Side-chain changes in a minibinder designed against an Actinomadura SCP2 domain

The starting design was a helical minibinder of 92 residues, modelled against an SCP2 domain-containing protein from Actinomadura. All structures and binding outcomes described here were computed, and none was measured.

Target sequence: MSAAVSDAHHLTGDLLDRAIVLLEADPQRDRWRSARIGLSETPGPDLLLVVDRGTVRRAGDGQDGADLKQIRIVGTADEWKPILAGLHGGLHRAWRYHLLRFEGDSVALLDLWKTIWRLGDALADAYRRN

Starting binder sequence: QKRKERQEAIIKALEDILKKAKAKKDENEDEDFEELEEMFEEVKKAPKDPKLFKKAVAKLFKKLIVYMSDEDFEQFMELFEALKEEEEEAAQ

Predicted structure:
Amino acid sequence: MSAAVSDAHHLTGDLLDRAIVLLEADPQRDRWRSARIGLSETPGPDLLLVVDRGTVRRAGDGQDGADLKQIRIVGTADEWKPILAGLHGGLHRAWRYHLLRFEGDSVALLDLWKTIWRLGDALADAYRRN
Amino acid sequence: QKRKERQEAIIKALEDILKKAKAKKDENEDEDFEELEEMFEEVKKAPKDPKLFKKAVAKLFKKLIVYMSDEDFEQFMELFEALKEEEEEAAQ
Repeated sequence: MSAAVSDAHHLTGDLLDRAIVLLEADPQRDRWRSARIGLSETPGPDLLLVVDRGTVRRAGDGQDGADLKQIRIVGTADEWKPILAGLHGGLHRAWRYHLLRFEGDSVALLDLWKTIWRLGDALADAYRRN
Repeated sequence: QKRKERQEAIIKALEDILKKAKAKKDENEDEDFEELEEMFEEVKKAPKDPKLFKKAVAKLFKKLIVYMSDEDFEQFMELFEALKEEEEEAAQ
């Protein structure tokens, strides 16, 4: 397993939509902290997710969830692909080992750790399914 | 009372991680351990003000996260989550 990492985008809107289905099915979603989460595969525009008191959705526009705590998770295609493929153990390890950049207030990031963890699991599950 | 116990558990967990980081000084040459010690002192002084406590913890956590094993990270996060639940209950 040494295939070259492609420059094609891996963190797509379709992937996020499939991950949202999984997140909304999670029985513990009412315990997740509310947040507006940017997912960025550079270069390119952010994908925007809103988690609000158990509801998980794509952001409708730039004002959707604007009053919530905001974080961004940023990487290149080369950095995102192995994480989505499950090679590094999910977003919490990407955070710990600086495999992706986690932007936002430090308290907000700490408050959102469970949301981040579950998001990473859902993305990986969706990615594996293709 | 539960809040105080939970804050003390968090302080102990951070102290243990800081010890791990210091034990590997040769591998962590770029780390400013004097700064980490000062940040840990801020955490120890903050429990009387829950907002200051969380802020101090988050600042130190950001520096210490790279020294945590998977198990350390998971245990720390459970301690922090328990503290947030206590804050929510107290706000009723």

The binder met the target through its third and fourth helices. From helix 3, K54 paired with target D111, A58 lay against target S106 and V107, and F61, I65 and V66 covered target W95, R96, H98 and L110. From helix 4, F73, E74, M77, F80 and E81 met a largely hydrophobic surface that included target H92, W95, L110, W113 and W117. Salt bridges flanked this patch, joining binder D70 to target R93 and R96, and binder E88 to target R33. Each variant was compared with the parent, meaning the best design at that point. Changes are always given in the binder's numbering.

1. With E74S+E88R, recognition of the target was predicted to continue essentially unaltered. Both positions lie on helix 4. The short serine only grazed target W117, where the glutamate had rested, and the charge reversal at 88 exchanged the salt bridge to target R33 for an unfavorable approach to target R31. Neither original contact seemed essential, and the starting design remained the parent.

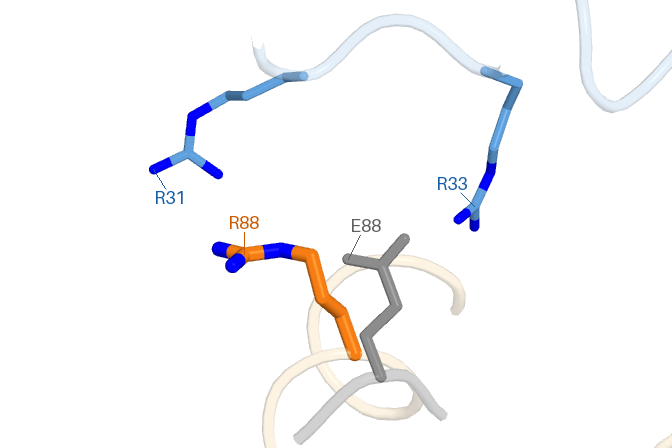
E88R is shown with target R31 and R33, the old side chain in gray, the new one in orange and target residues in blue. Only one of the repeated predictions is pictured each time, with dashes for its possible hydrogen bonds; the text goes by what most predictions agree on, which may be fewer bonds.

2. With S69Q+F76V, the target was expected to be held about as tightly as before. Position 69, in the loop between helices 3 and 4, only brushed target R96 with either side chain. On helix 4, valine gave up the phenylalanine's marginal contact with target L110. Little appeared to be at stake at either site, and the parent was kept.

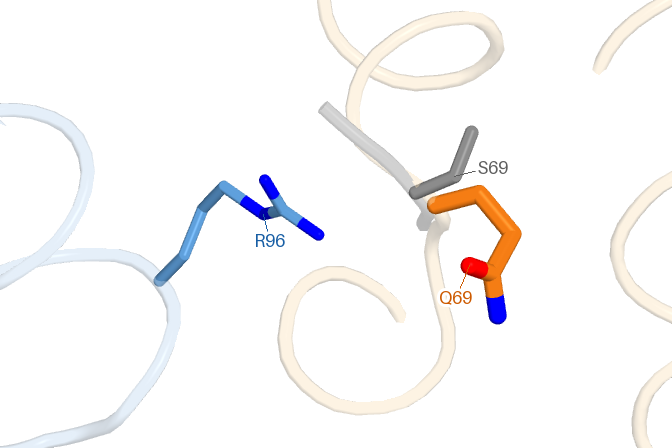
S69Q is shown with target R96.

3. For V66E+F80W, the prediction was better binding. Tryptophan at 80, on helix 4, preserved the phenylalanine's contact with target L110 and added a hydrogen bond to target D111. An indole suits such a border between greasy and acidic residues, since it offers both a broad ring and an NH donor. On helix 3, E66 only skimmed target R96 and H98, whereas valine had rested on H98. The new bond was a plausible source of the gain, although neither change was tested alone. This variant became the parent.

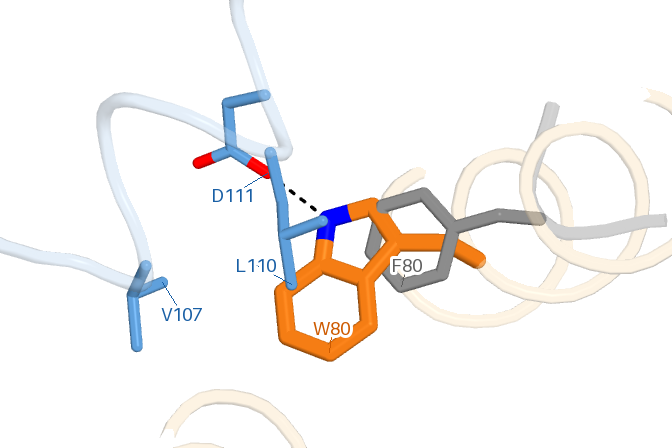
F80W is shown with target V107, L110 and D111.

4. Evaluation of A58L+E81K suggested far poorer binding. The complex could not be modelled reliably, so any explanation rested on the parent. There, A58 sat against target S106 and V107, perhaps leaving no room for leucine, and E81 formed a salt bridge with target R33, which a lysine would be expected to repel. Either change could have been responsible, and both were discarded.

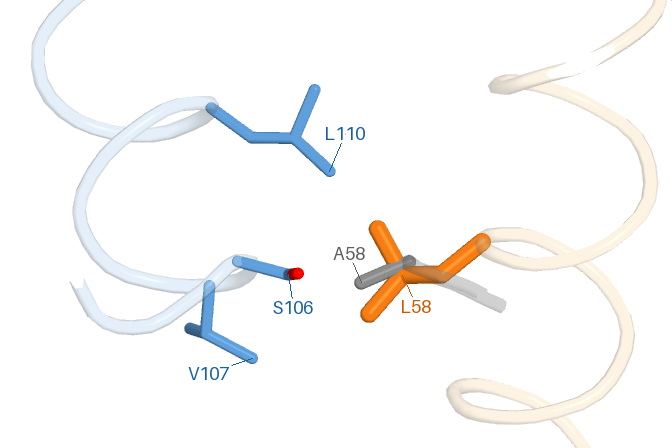
A58L is shown with target S106, V107 and L110.

5. With S69A+F73W, predicted recognition stayed about the same. Alanine in the loop remained on the fringe of target R96, as serine had been. Tryptophan at 73 kept the contact with target H92 but lost those the phenylalanine had made with target R96 and W113. A larger aromatic ring was apparently tolerated without being useful, and the parent stood.

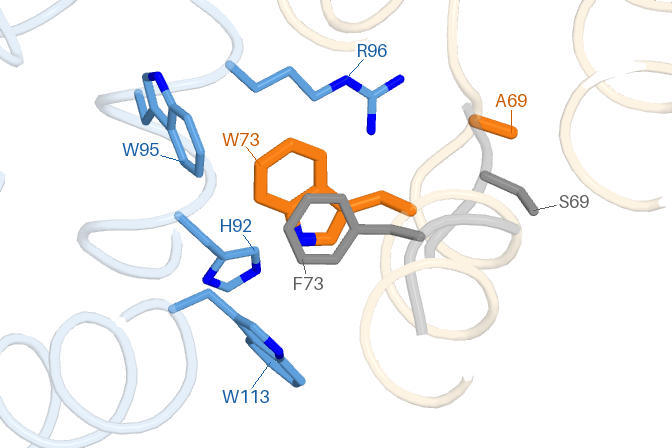
F73W+S69A is shown with target H92, W95, R96 and W113.

6. With A58I+F73A, the target was expected to be held far more weakly, and no dependable binding arrangement emerged. Isoleucine added branched bulk opposite target S106 and V107, while alanine removed the ring that had spanned target H92, R96 and W113. This second setback with a larger residue at 58 was consistent with a tight fit there, although the missing ring might have sufficed. Neither change was kept.

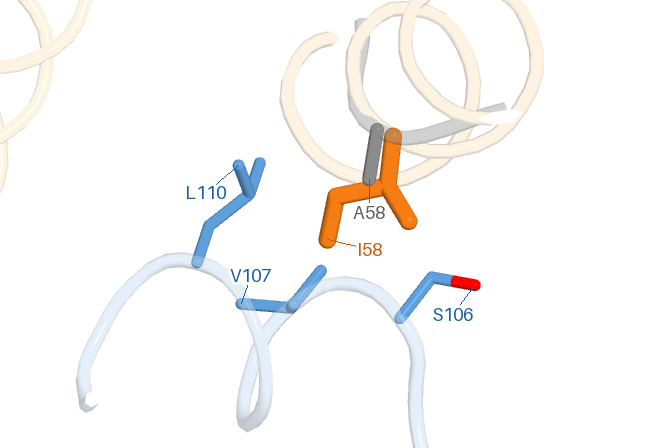
A58I is shown laid onto the parent's pose, with target S106, V107 and L110.

7. For S69Q+W80Y, the prediction was no real difference. Glutamine again made only a glancing contact with target R96. Tyrosine reproduced both roles of the tryptophan, lying against target L110 and hydrogen bonding to target D111, which suggested that either aromatic donor could serve at 80. The parent retained S69 and W80.

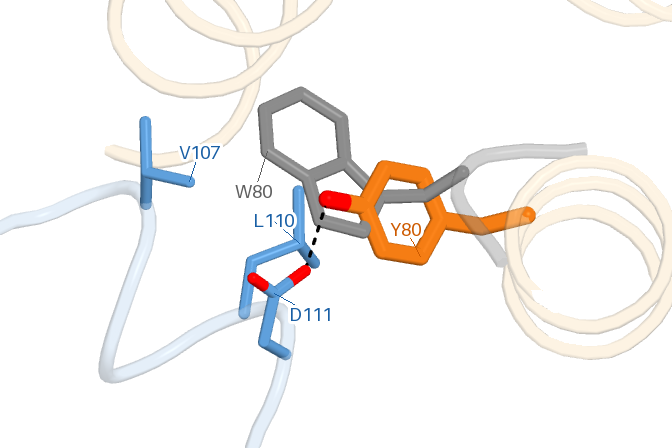
W80Y is shown with target V107, L110 and D111.

8. Evaluation of M77K+E88V suggested much poorer binding. Methionine at 77, in the middle of helix 4, had bridged target L110 and W113, whereas lysine reached only W113 and brought a charge to a hydrophobic patch. Valine at 88 abandoned the salt bridge to target R33. Because that bridge had been lost without evident cost in variant 1, the lysine was the likelier cause. The parent was unchanged.

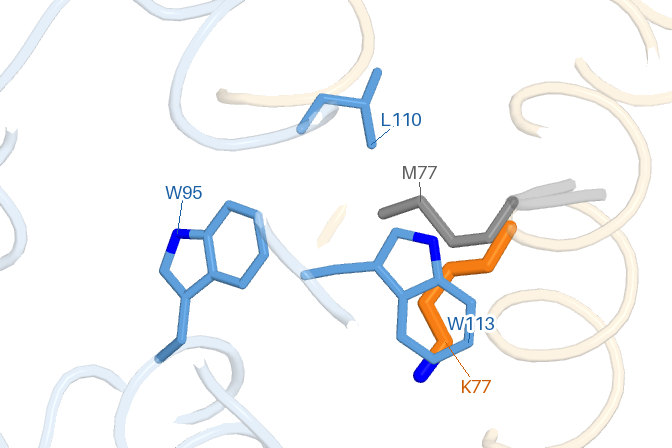
M77K is shown with target W95, L110 and W113.

9. With I65A+F73Y, recognition of the target was predicted to improve greatly. Alanine on helix 3 stayed against target R96 but relinquished the isoleucine's contact with target W95. Tyrosine at 73 kept target H92 and R96 and engaged W117 in place of W113. A smaller residue at 65 may have let the helices settle more closely, and a ring with a polar tip suits a site lined by histidine, arginine and tryptophan. The two contributions could not be separated, and both changes passed into the new parent.

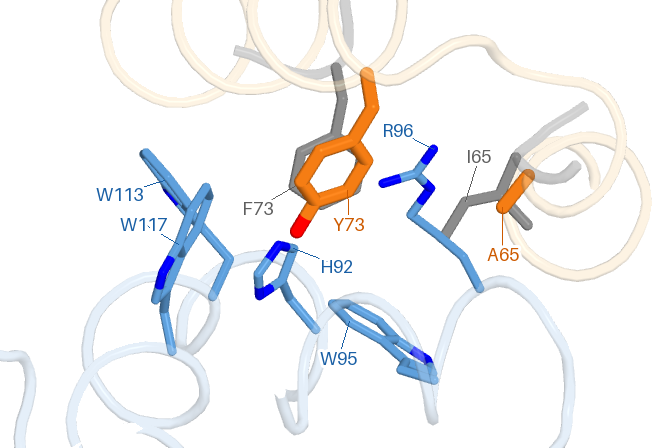
F73Y+I65A is shown with target H92, W95, R96, W113 and W117.

10. With A65V+E81D, the modelled hold on the target was far weaker. Valine touched target R96 as alanine had. The shorter acid at 81 kept the hydrogen bond to target W113 but paired with target K114 instead of R33, while binder Y73 and E74 both lost contact with target W117. Added bulk at 65 or reduced reach at 81 may have shifted helix 4. The variant was dropped.

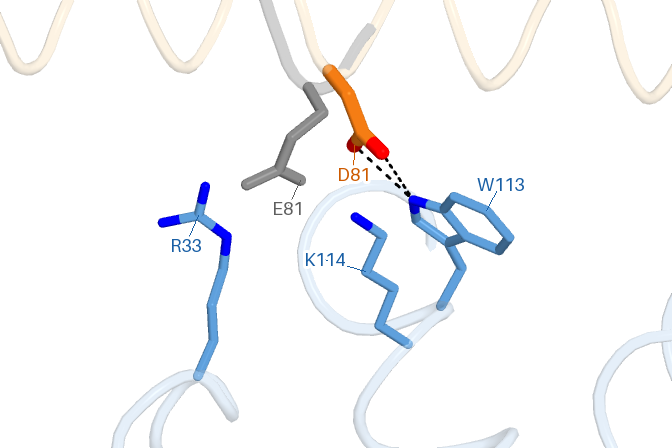
E81D is shown with target R33, W113 and K114.

11. For D70Y+Y73T, the prediction was far worse binding. Tyrosine at 70, near the start of helix 4, forfeited the salt bridges to target R93 and R96 and made only faint contacts in return. Threonine at 73 touched target W113 but could not replace the ring against H92, R96 and W117. Losing charge pairing and aromatic surface together probably loosened this end of the interface, and the parent was retained.

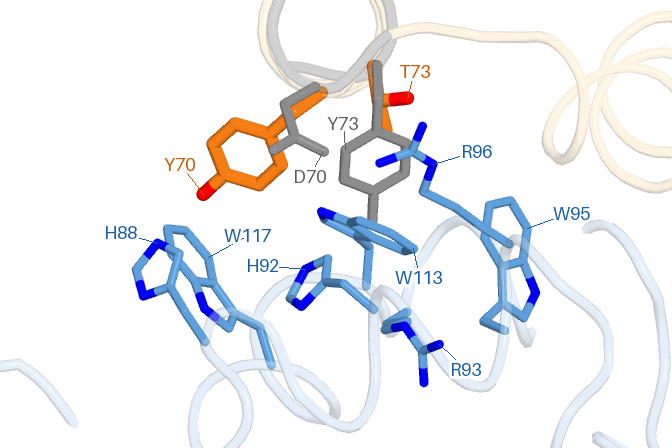
Y73T+D70Y is shown with target H88, H92, R93, W95, R96, W113 and W117.

12. Evaluation of E81Y+K84F suggested much poorer binding. Tyrosine lay against target W113 and K114 but lost the glutamate's salt bridge to R33 and hydrogen bond to W113. One turn further along, phenylalanine still touched target R33 and D111, without the lysine's salt bridge to D111. This charged part of the target seemed to prefer polar partners to hydrophobic rings, and neither change was carried forward.

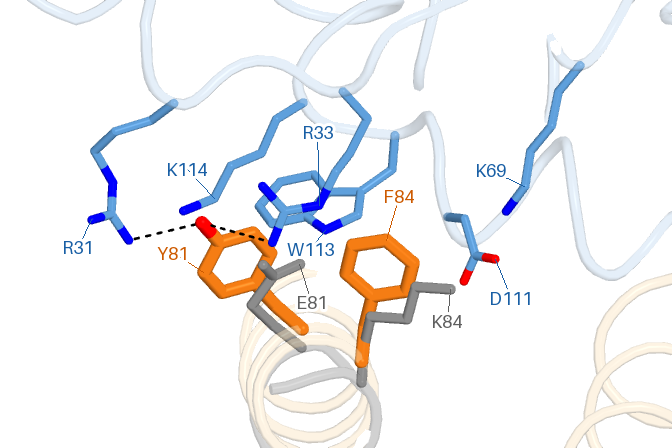
E81Y+K84F is shown with target R31, R33, K69, D111, W113 and K114.

13. With K54Y+Y73E, predicted recognition deteriorated. Tyrosine at 54, on helix 3, kept the contact with target V107 but lost the salt bridge to D111. Glutamate at 73 paired with target R96 and hydrogen bonded to target W113, yet left H92 and W117 without the ring's contacts. The new polar bonds apparently did not repay the combined losses, so the parent stood.

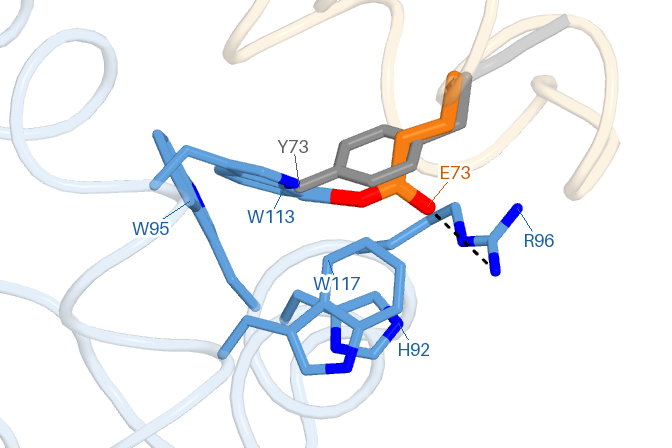
Y73E is shown with target H92, W95, R96, W113 and W117.

14. With E66K+M77F, the target was expected to be held about equally tightly. In this parent, E66 made a backbone hydrogen bond with target R96, touched Y97 and hydrogen bonded to H98; lysine kept only the Y97 contact. Phenylalanine at 77 preserved the contacts with target L110 and W113 and added W95, fitting a preference for hydrophobic residues there. Both changes may have been neutral, or they may have offset each other. Neither was adopted.

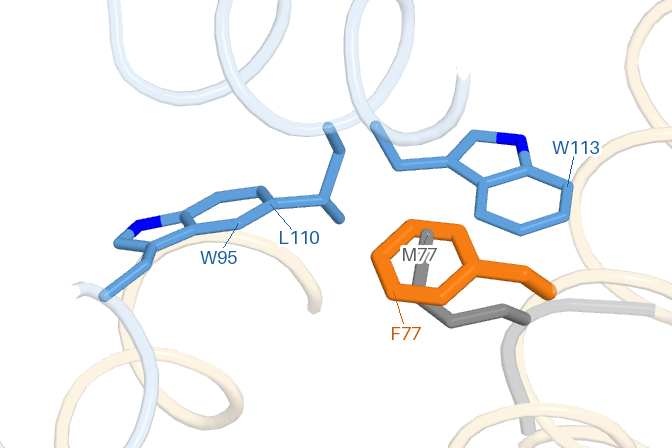
M77F is shown with target W95, L110 and W113.

15. For A65W+W80K, the prediction was far worse binding, with no trustworthy model of the complex. Tryptophan at 65 probably overfilled the space beside target R96. Lysine at 80 might in principle have paired with target D111, but it removed the ring that had covered V107 and L110. The damage could not be assigned to one change, and the variant was rejected.

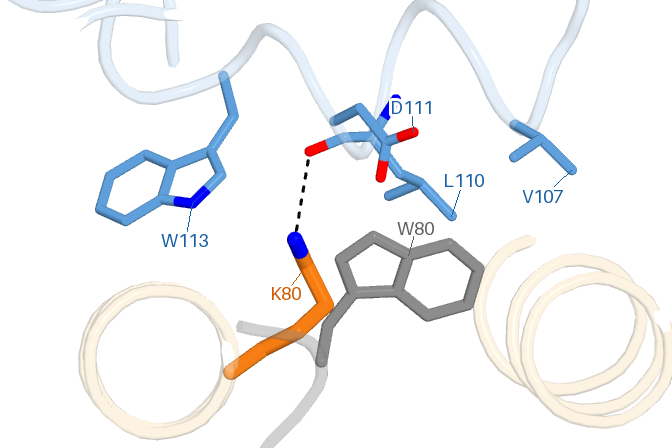
W80K is shown with target V107, L110, D111 and W113.

16. Evaluation of E66T+E74Q suggested essentially unchanged binding. Threonine lost the glutamate's hydrogen bonds and only skirted target R96, Y97 and H98, while glutamine at 74 drew back from target W117. Together with variants 1 and 14, this implied that both positions were permissive despite their visible contacts. The parent kept both glutamates.

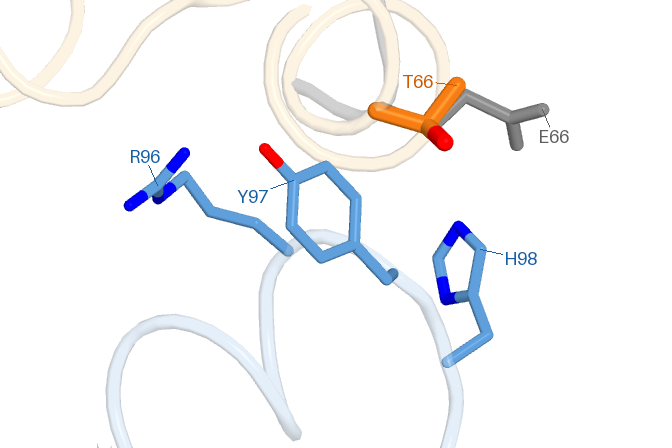
E66T is shown with target R96, Y97 and H98.

17. With K54Y+D70S, recognition was predicted to deteriorate. Tyrosine again touched target V107 without pairing with D111, and the short, neutral serine lost the salt bridges to target R93 and R96. Charge pairs thus vanished from both sides of the hydrophobic patch, which plausibly explained the decline, although their shares were unknown. The parent was retained.

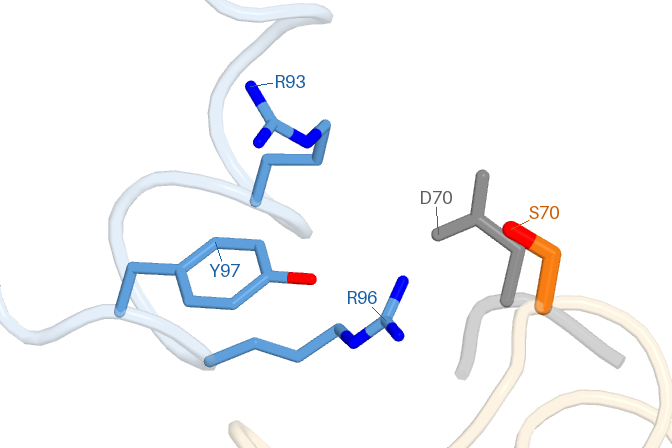
D70S is shown with target R93, R96 and Y97.

18. With P50V+K84T, the target was expected to be held more tightly. The lysine at 84 had paired with target D111 but also lay near the positive charges of target R33 and K69. Threonine removed that conflict while still touching R33 and hydrogen bonding to D111, and binder E81 gained a salt bridge to target K114. Position 50, on helix 3, had no persistent target contact with either residue, so the contacts could not account for any effect there. Relief of repulsion was a reasonable but unproven explanation, and both changes were adopted.

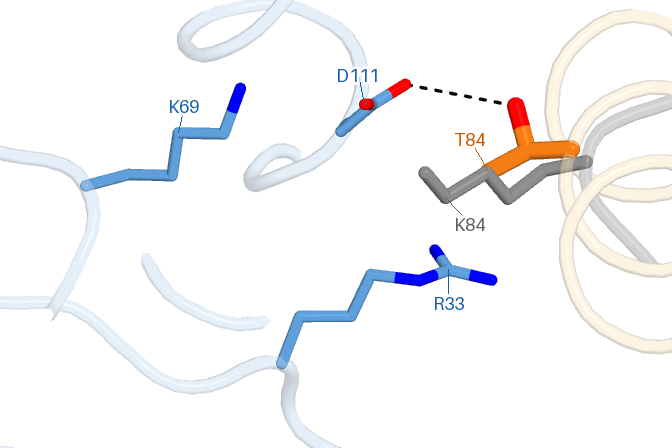
K84T is shown with target R33, K69 and D111.

The best design overall was this last variant, which carried P50V+I65A+V66E+F73Y+F80W+K84T. It was predicted to bind far better than the starting design, and its interface was modelled with confidence.

Final binder sequence: QKRKERQEAIIKALEDILKKAKAKKDENEDEDFEELEEMFEEVKKAPKDVKLFKKAVAKLFKKLAEYMSDEDYEQFMELWEALTEEEEEAAQ

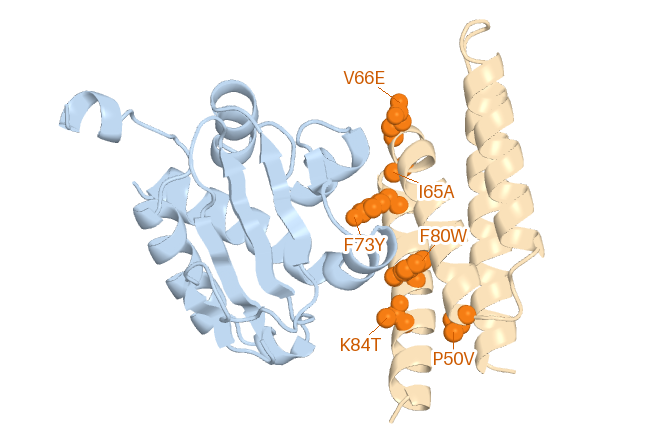
The whole final complex is shown with the target in pale blue, the binder in pale orange and the side chains that differ from the start as orange spheres.

Taken together, the predictions favored a hydrophobic center bordered by matched polar groups, although paired changes left each single preference an inference. The center called for an aromatic ring at binder position 73, with tyrosine in the best design, and for methionine or phenylalanine at 77 against target L110 and W113. At 80, tryptophan or tyrosine could both cover target L110 and bond to D111. Binder F61, against target W95 and L110, was never varied. Alanine was favored at 58 and 65, where helix 3 appeared to have little room.

Around this center, the predictions favored binder K54 opposite target D111, binder D70 opposite target R93 and R96, and a full-length glutamate at 81 among target R33, W113 and K114. A small, neutral polar residue appeared to suit 84, while positions 66, 69, 74 and 76 tolerated the substitutions tried. The features to avoid, on these predictions, were added bulk at 58 or 65, loss of the ring at 73 or 80, a positive charge at 77, and removal of the charge pairs at 54, 70 or 81.